Side-chain replacements in a minibinder against a BadM/Rrf2 family regulator

The target was a BadM/Rrf2 family transcriptional regulator from Candidatus Coatesbacteria.

Target sequence: MHVSTRSEYGCRAMLELARNHGRGRLSADEISNRQEIPERYLEQILLSLRRAGFIHSRRGPGGGYTLVRQPEEVNVADVIRTLDGHLAPVACASETAYQACTREDTCGLRWLWQTVRQDLASRLESTTFADLLKRETG

Starting binder sequence: PERYEEMLEKAAEIDDEENLELLYDLQDILAEVEALIARGKDSPEARQLLAEIETLIADMEAAARAGESLAYYDQFYDGYWARFDELAAQ

The predicted pose of the binder on its target:
């Protein structure tokens, strides 16, 4: 599965916000430093996450970002779909950015790639940011 | 949550990036006041703040649809947060 740099950085940002949930807000600079995300790229990602309703922001002293929902209520797939628009290893298997594969009706590999996509989507849909945090303590 | 999603849908119809950011800024305060009330800090002061922000956002949405700048509304941002902070600390 190919996850874009945008989605990888977005998941890192969400993970940091999940870690801080209940402890106030994080600035973009704090997120950038802690997760090693280029600040200009992070600003665009945070805007997308905010517009999709994953995070709130507050300007000024004591401001920053926080999750809208609990970390156990936000799954990884929804974040990736928001940032990339799809979850697929190949374009002809994408449910969200679907485009017809030139061999779709006659290609046995289409079944394989659709099955792999479904399995990956299921894994990502069942994995929350709370689940990711639990793996860090181990 | 239903109200927040409805506001996001209306905001998506606004083309001006600066107007969109300000609208989101005020909507974030609204959501925080709603959450405060839901957690049991339900006072006349909290409900007044909620009502004021709701009215302001409705005015902002109408102005944005009319193609007007929302810069005027930025002046209320700090005051609303100050009132929220007082309520949250009680």
């Amino acid at each position: 599965m190919h996850v874009s740099t945008r989605s990888e950085y977005g998941c890192r940002a969400m993970l940091e916000l999940a870690r801080n949930h209940g402890r106030g807000r994080l600035s973009a600079d704090e997120i950038s430093n802690r997760q090693e995300i280029p600040e200009r790229y992070l600003e665009q990602i945070l805007l997308s996450l905010r517009r999709a309703g994953f995070i709130h922001s507050r300007r000024g002293p004591g401001g920053g970002y926080t999750l809208v929902r609990q970390p156990e209520e936000v799954n990884v797939a929804d974040v990736i779909r928001t940032l990339d628009g799809h979850l697929a290893p190949v374009a002809c298997a994408s449910e969200t950015a679907y485009q017809a594969c030139t061999r779709e009706d006659t290609c046995g590999l289409r079944w394989l790639w659709q099955t792999v996509r479904q399995d990956l989507a299921s894994r990502l849909e069942s994995t929350t940011f709370a689940d990711l945090l639990k793996r860090e303590t181990g | 949550p239903e109200r927040y999603e409805e506001m996001l849908e209306k905001a998506a119809e606004i083309d001006d990036e600066e107007n969109l950011e300000l609208l989101y800024d005020l909507q974030d305060i609204l959501a925080e006041v709603e959450a405060l009330i839901a957690r049991g800090k339900d006072s006349p002061e909290a409900r007044q703040l909620l009502a004021e922000i709701e009215t302001l956002i409705a005015d902002m949405e109408a102005a944005a649809r009319a193609g007007e700048s929302l810069a005027y509304y930025d002046q209320f941002y700090d005051g609303y947060w100050a009132r929220f902070d007082e309520l949250a600390a009680q």

All structures and outcomes below are computed predictions that have not been checked by experiment.

The first trial, D74V with Y77F, sent predicted affinity far down. In the parent sequence (the best design so far), binder D74 formed a salt bridge with target R59, while Y77 packed against that arginine and hydrogen-bonded to its backbone. Valine has no charge and phenylalanine no hydroxyl, so both polar links were probably forfeited.

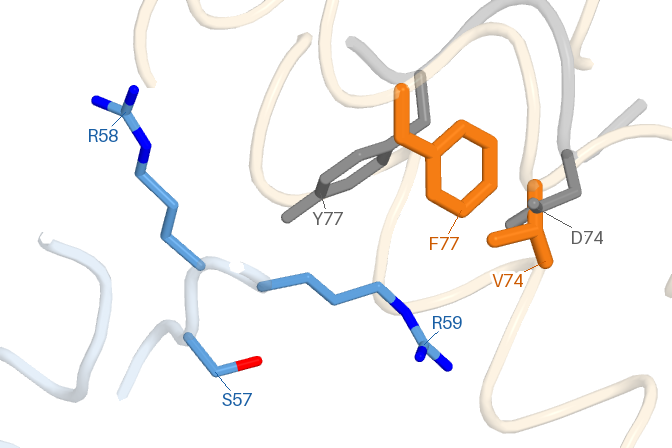
Y77F and D74V near target S57, R58 and R59, with old side chains gray, new ones orange and target residues blue. Each close-up shows one of several predicted models, with close polar atoms joined by dashes; the discussion ignores those that don't recur across predictions.

D25K and D74N were predicted to reduce affinity sharply. D25, on binder helix 2, had formed salt bridges with target R50 and R59. The variant could not be placed reliably, plausibly because it put a positive charge beside those arginines while also neutralizing R59's other acidic partner.

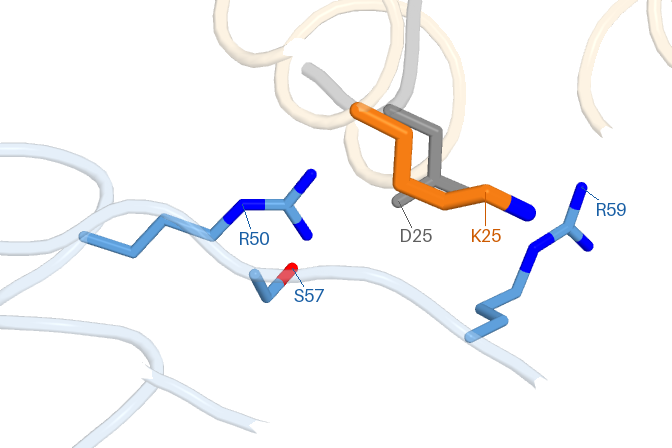
D25K overlaid on the parent pose, near target R50, S57 and R59.

Y24W with A31L gave no real change in predicted binding. Tryptophan kept the tyrosine's packing against target R50 and R51 and reached L47, but lost a backbone hydrogen bond to R50. Leucine rested against target H56, which alanine had only grazed. The extra bulk fitted without a net benefit, so the parent sequence stayed.

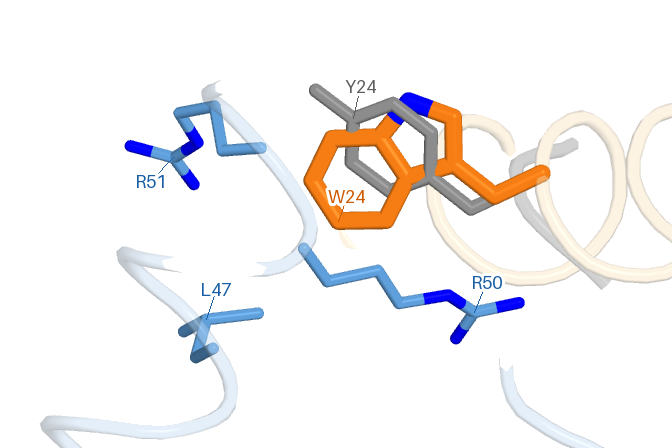
Y24W beside target L47, R50 and R51.

A12R and A71K made modelled binding about the same. Neither alanine had held a steady contact. The new arginine, in a binder loop, hydrogen-bonded to the backbone of target R51, while the lysine found no partner. Neither was kept.

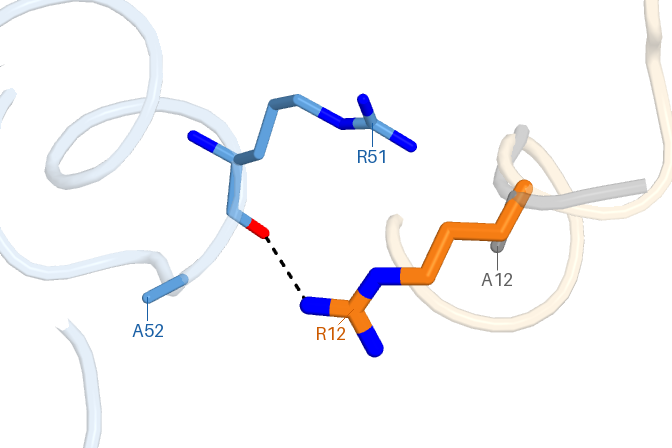
A12R near target R51 and A52.

Next came E32I and Y77R, and predicted affinity worsened greatly. No dependable pose emerged. Isoleucine could not repeat binder E32's hydrogen bond to target H56, and arginine put a like charge where the tyrosine had lain against target R59. Either could have been responsible.

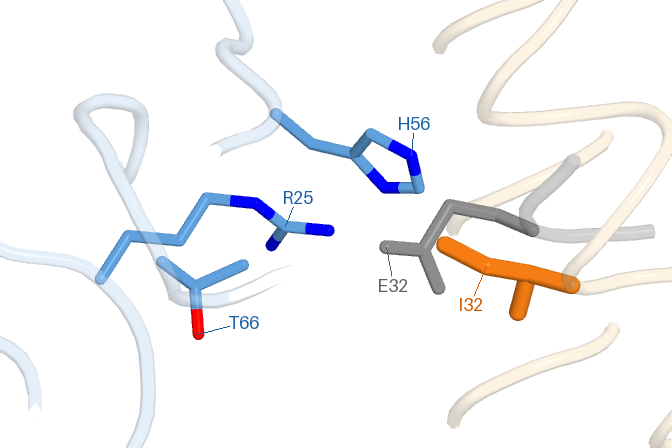
E32I overlaid on the parent pose, near target R25, H56 and T66.

With E17S and D85S, the binder appeared to bind far less tightly in the model. E17 had no steady contact at this stage, whereas D85, on binder helix 4, paired with target R58. Losing that salt bridge was the likelier cause, though both replacements removed negative charge facing an arginine-rich partner.

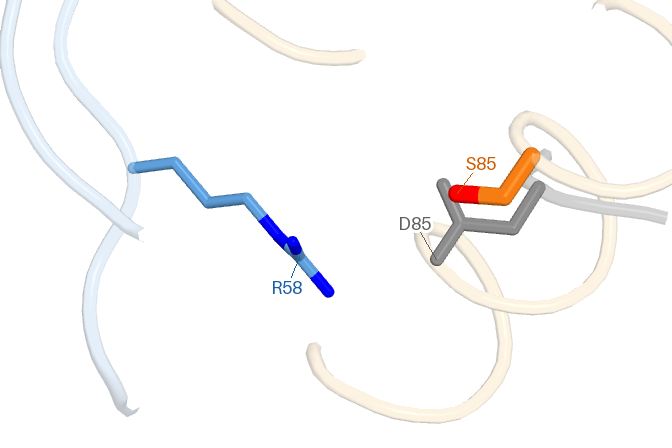
D85S near target R58.

Y4H with L8I left predicted affinity roughly flat. On binder helix 1, Y4 had only brushed target G53 and H56, and L8 the target stretch from R50 to G53. Neither new residue made steady contact, and binder Y24 stopped packing against R50. These light contacts seemed dispensable.

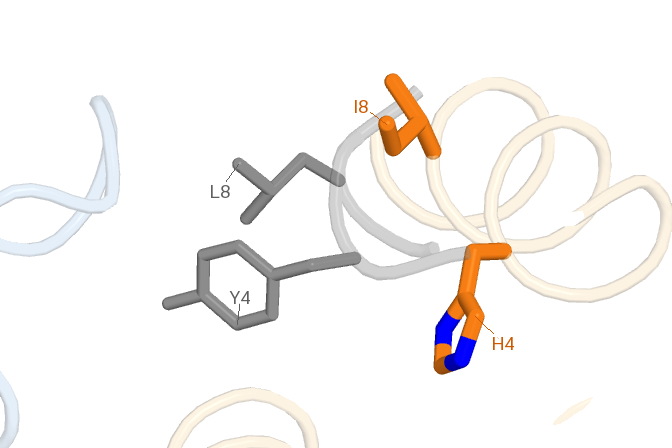
Y4H and L8I, with the old binder overlaid on the new pose and no target residue close enough to draw.

L8F and D25S were predicted to cut affinity heavily, and the pose became uncertain. Serine lacks the charge that let D25 bridge target R50 and R59. That seemed a better explanation than the change at the lightly engaged position 8, although the two were not separated.

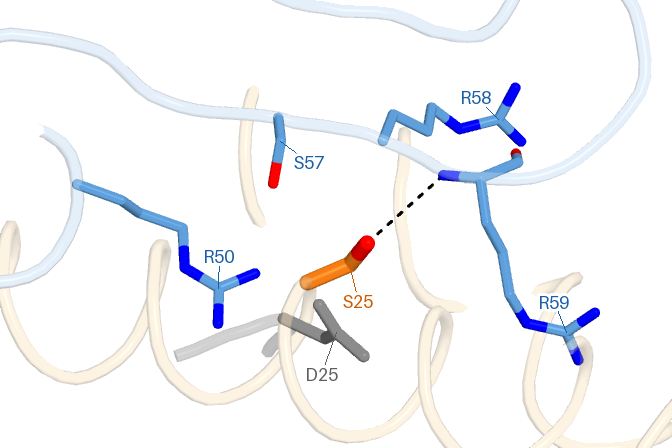
D25S near target R50, S57, R58 and R59.

Y4I with L8Y brought no appreciable change in expected binding. Both new side chains packed against target R51, replacing glancing contacts, but the parent sequence stayed. Position 8 could evidently hold an aromatic ring, which strengthened the suspicion against D25S in the previous trial.

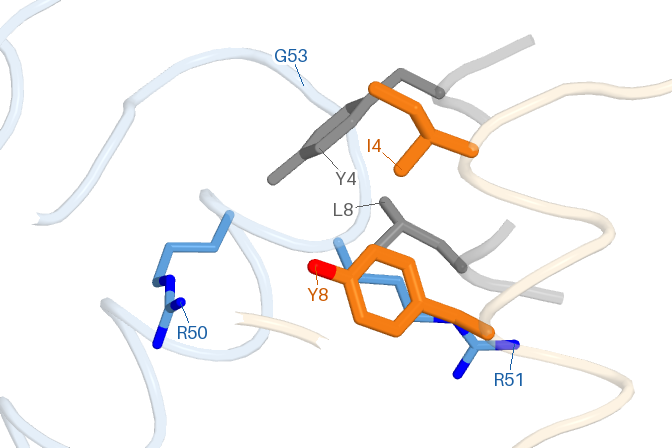
Y4I and L8Y near target R50, R51 and G53, with the old binder overlaid on the new pose.

D25E and D28S made predicted binding weaker, with no trustworthy pose. Binder D28 had formed a salt bridge with target R50, packed against H56 and hydrogen-bonded to the S57 backbone. Serine gave up that charge, while glutamate at 25 kept its own but may have held it too far out.

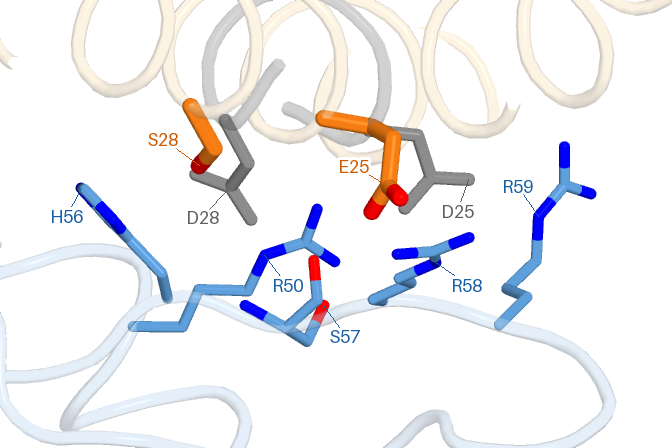
D25E and D28S overlaid on the parent pose, near target R50 and H56 through R59.

Then came D25E with Y77E, and computed affinity worsened drastically. Both new residues were acids, nominally suited to target R59. However, one lengthened a salt-bridging side chain and the other removed the ring lying against that arginine, suggesting that opposite charge could not make up for shape.

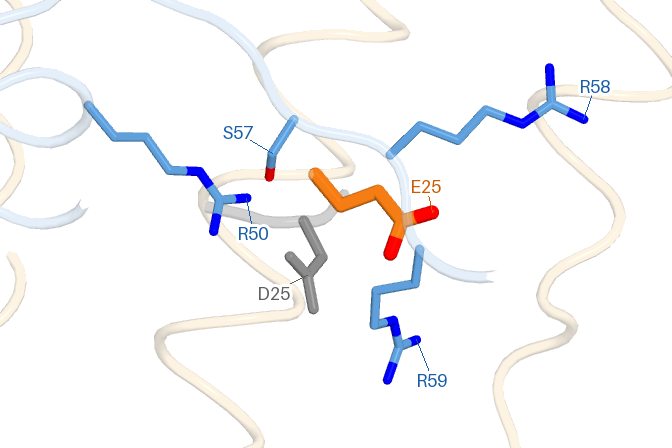
D25E overlaid on the parent pose, near target R50, S57, R58 and R59.

With M7N and Y24L, the binder appeared to bind far more tightly in the model. Position 7 had no steady contact before or after. Leucine still packed against target R50 but gave up the tyrosine's backbone hydrogen bond and R51 contact. Elsewhere, binder I14 gained a backbone hydrogen bond to R51, L20 packed against R51, and E17 against target L47. The smaller residue may have let its neighbors settle closer, but neither replacement was tested alone. Both entered the parent sequence.

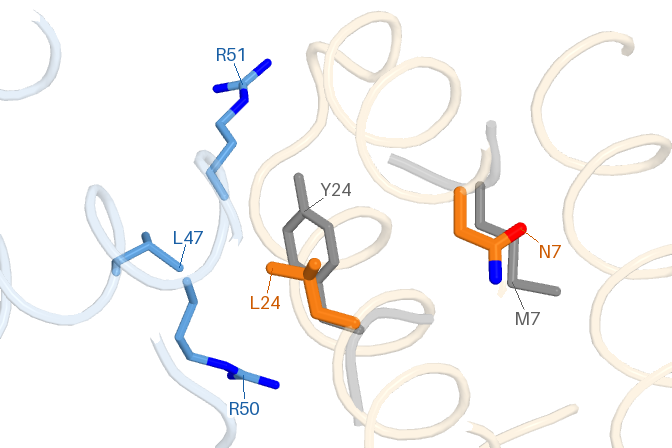
Y24L and M7N, with target L47, R50 and R51.

D28K with D85E drove predicted affinity steeply down and left the pose unresolved. Lysine reversed the charge facing target R50, a likely source of repulsion. Glutamate preserved the charge facing target R58, so any cost of its extra length could not be read from this pair.

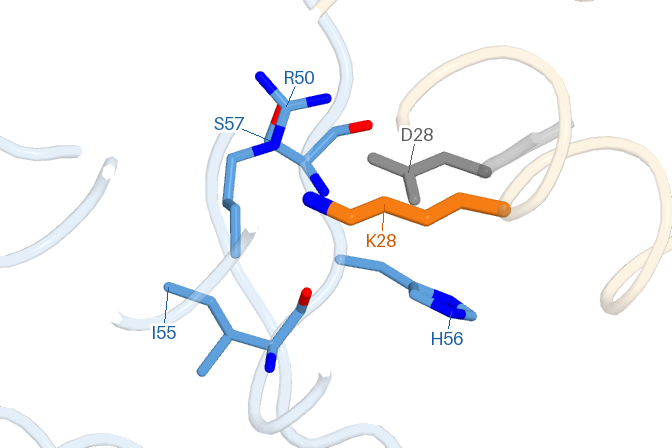
D28K overlaid on the parent pose, near target R50, I55, H56 and S57.

E5R and I14V were predicted to be about neutral for affinity and were not kept. Binder E5 lost the salt bridge it had been making with target R69, and binder E21 lost its packing against target L47. Valine retained the hydrogen bond to target R51, as suits a contact made through the backbone.

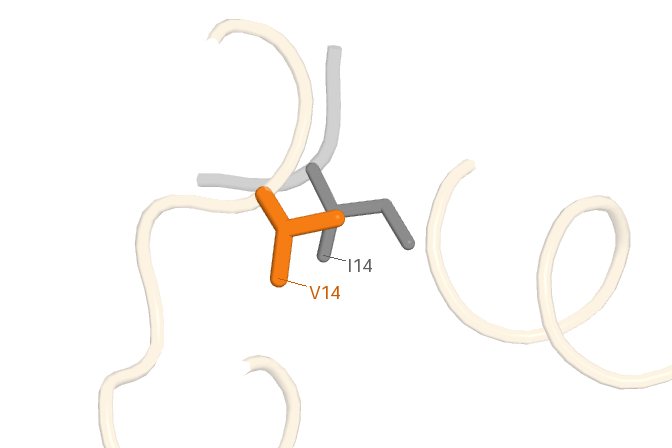
I14V, with no target residue close enough to draw.

L24K with Y77E gave a much worse predicted binder, with no reliable placement. Lysine put a positive charge where leucine had packed against target R50, and glutamate again removed the ring beside target R59. Both were plausible liabilities.

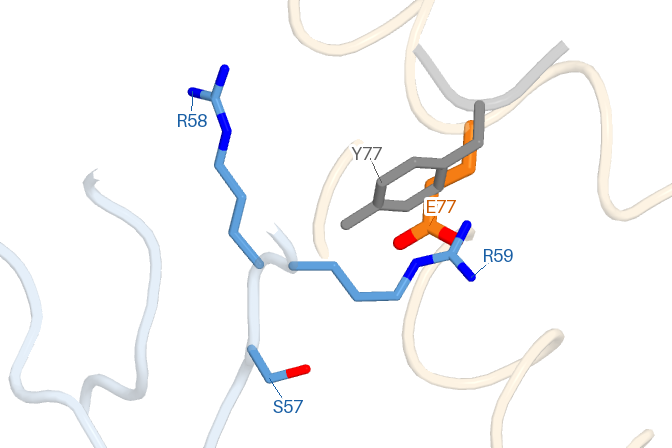
Y77E overlaid on the parent pose, near target S57, R58 and R59.

L20T and D74P made modelled binding far weaker. Threonine offered less greasy surface than the leucine that had packed against target R51. Proline removed the salt bridge to target R59 and may also have distorted binder helix 4.

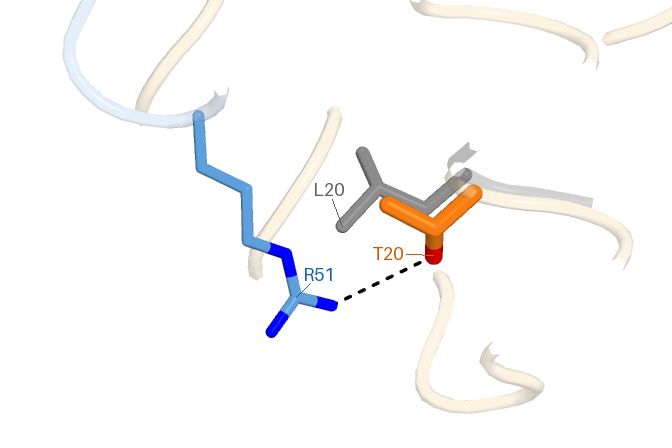
L20T near target R51.

E5Q and A11Y followed, and predicted affinity improved. Neither new residue touched the target steadily, and both E5's salt bridge to target R69 and I14's hydrogen bond to R51 disappeared. Binder Y4 gained packing against target A52 and F54, while binder R3 approached the like-charged R69. Helix 1 may have reseated, though the contacts did not clearly explain the gain. Both replacements joined the parent sequence.

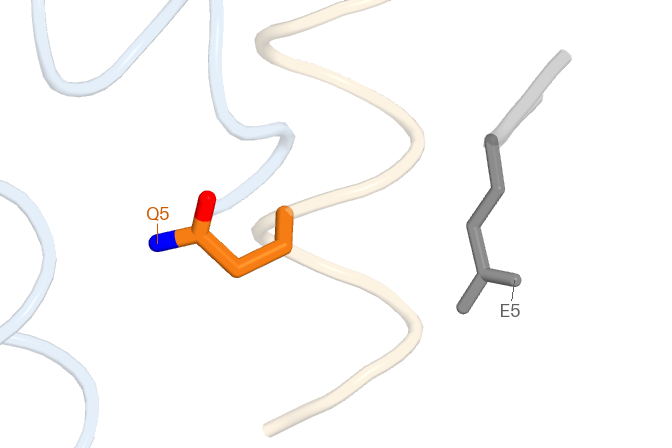
E5Q, with the old binder overlaid on the new pose and no target residue close enough to draw.

With Y4F and D25E, the binder appeared to bind far less tightly in the prediction. Y4 now packed against target A52, F54 and D78, so its hydroxyl may have mattered. Yet D25E, which lengthened the partner of target R50 and R59, had already featured in other losses and was the stronger suspect.

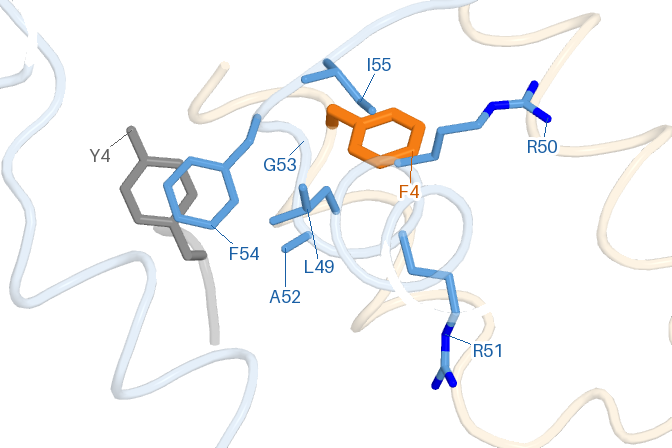
Y4F overlaid on the parent pose, near target L49 through I55.

The best design carried E5Q, M7N, A11Y and Y24L. It was predicted to bind far better than the start, with a confidently modelled interface.

Final binder sequence: PERYQENLEKYAEIDDEENLELLLDLQDILAEVEALIARGKDSPEARQLLAEIETLIADMEAAARAGESLAYYDQFYDGYWARFDELAAQ

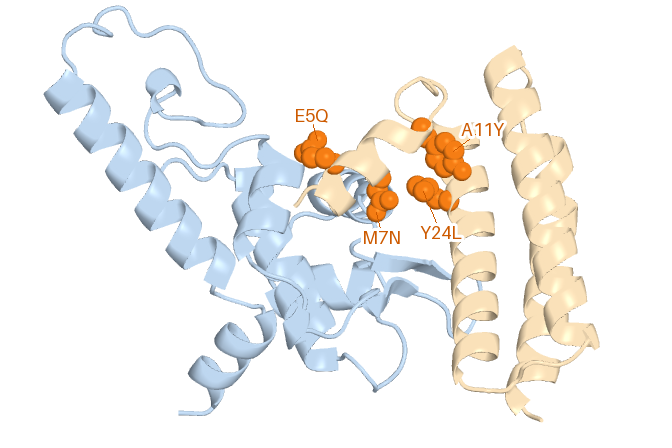
The final complex, with the target pale blue, the binder pale orange and the side chains that differ from the start as orange spheres.

The predictions favor a binder that meets this target's arginines with well-placed acids: D25 against target R50 and R59, D28 against R50 and S57, D74 against R59, D85 against R58, and E32 near R25. They also favor flanking rings, with binder Y77 on target R59 and W81, which was never varied, on R58. Position 24 suited a hydrophobic side chain against target R50 and R51, with leucine in the best design. Helix 1 was more forgiving, and ended with binder Y4, N7 and L8 gathered around target A52.

The predictions argue against neutralizing or reversing those acids, lengthening D25 to glutamate, replacing Y77, or putting lysine near target R50. Added bulk or an extra contact alone did not ensure a predicted gain. Since every trial paired replacements, these preferences are inferences from patterns, best supported at binder positions 25, 74 and 77.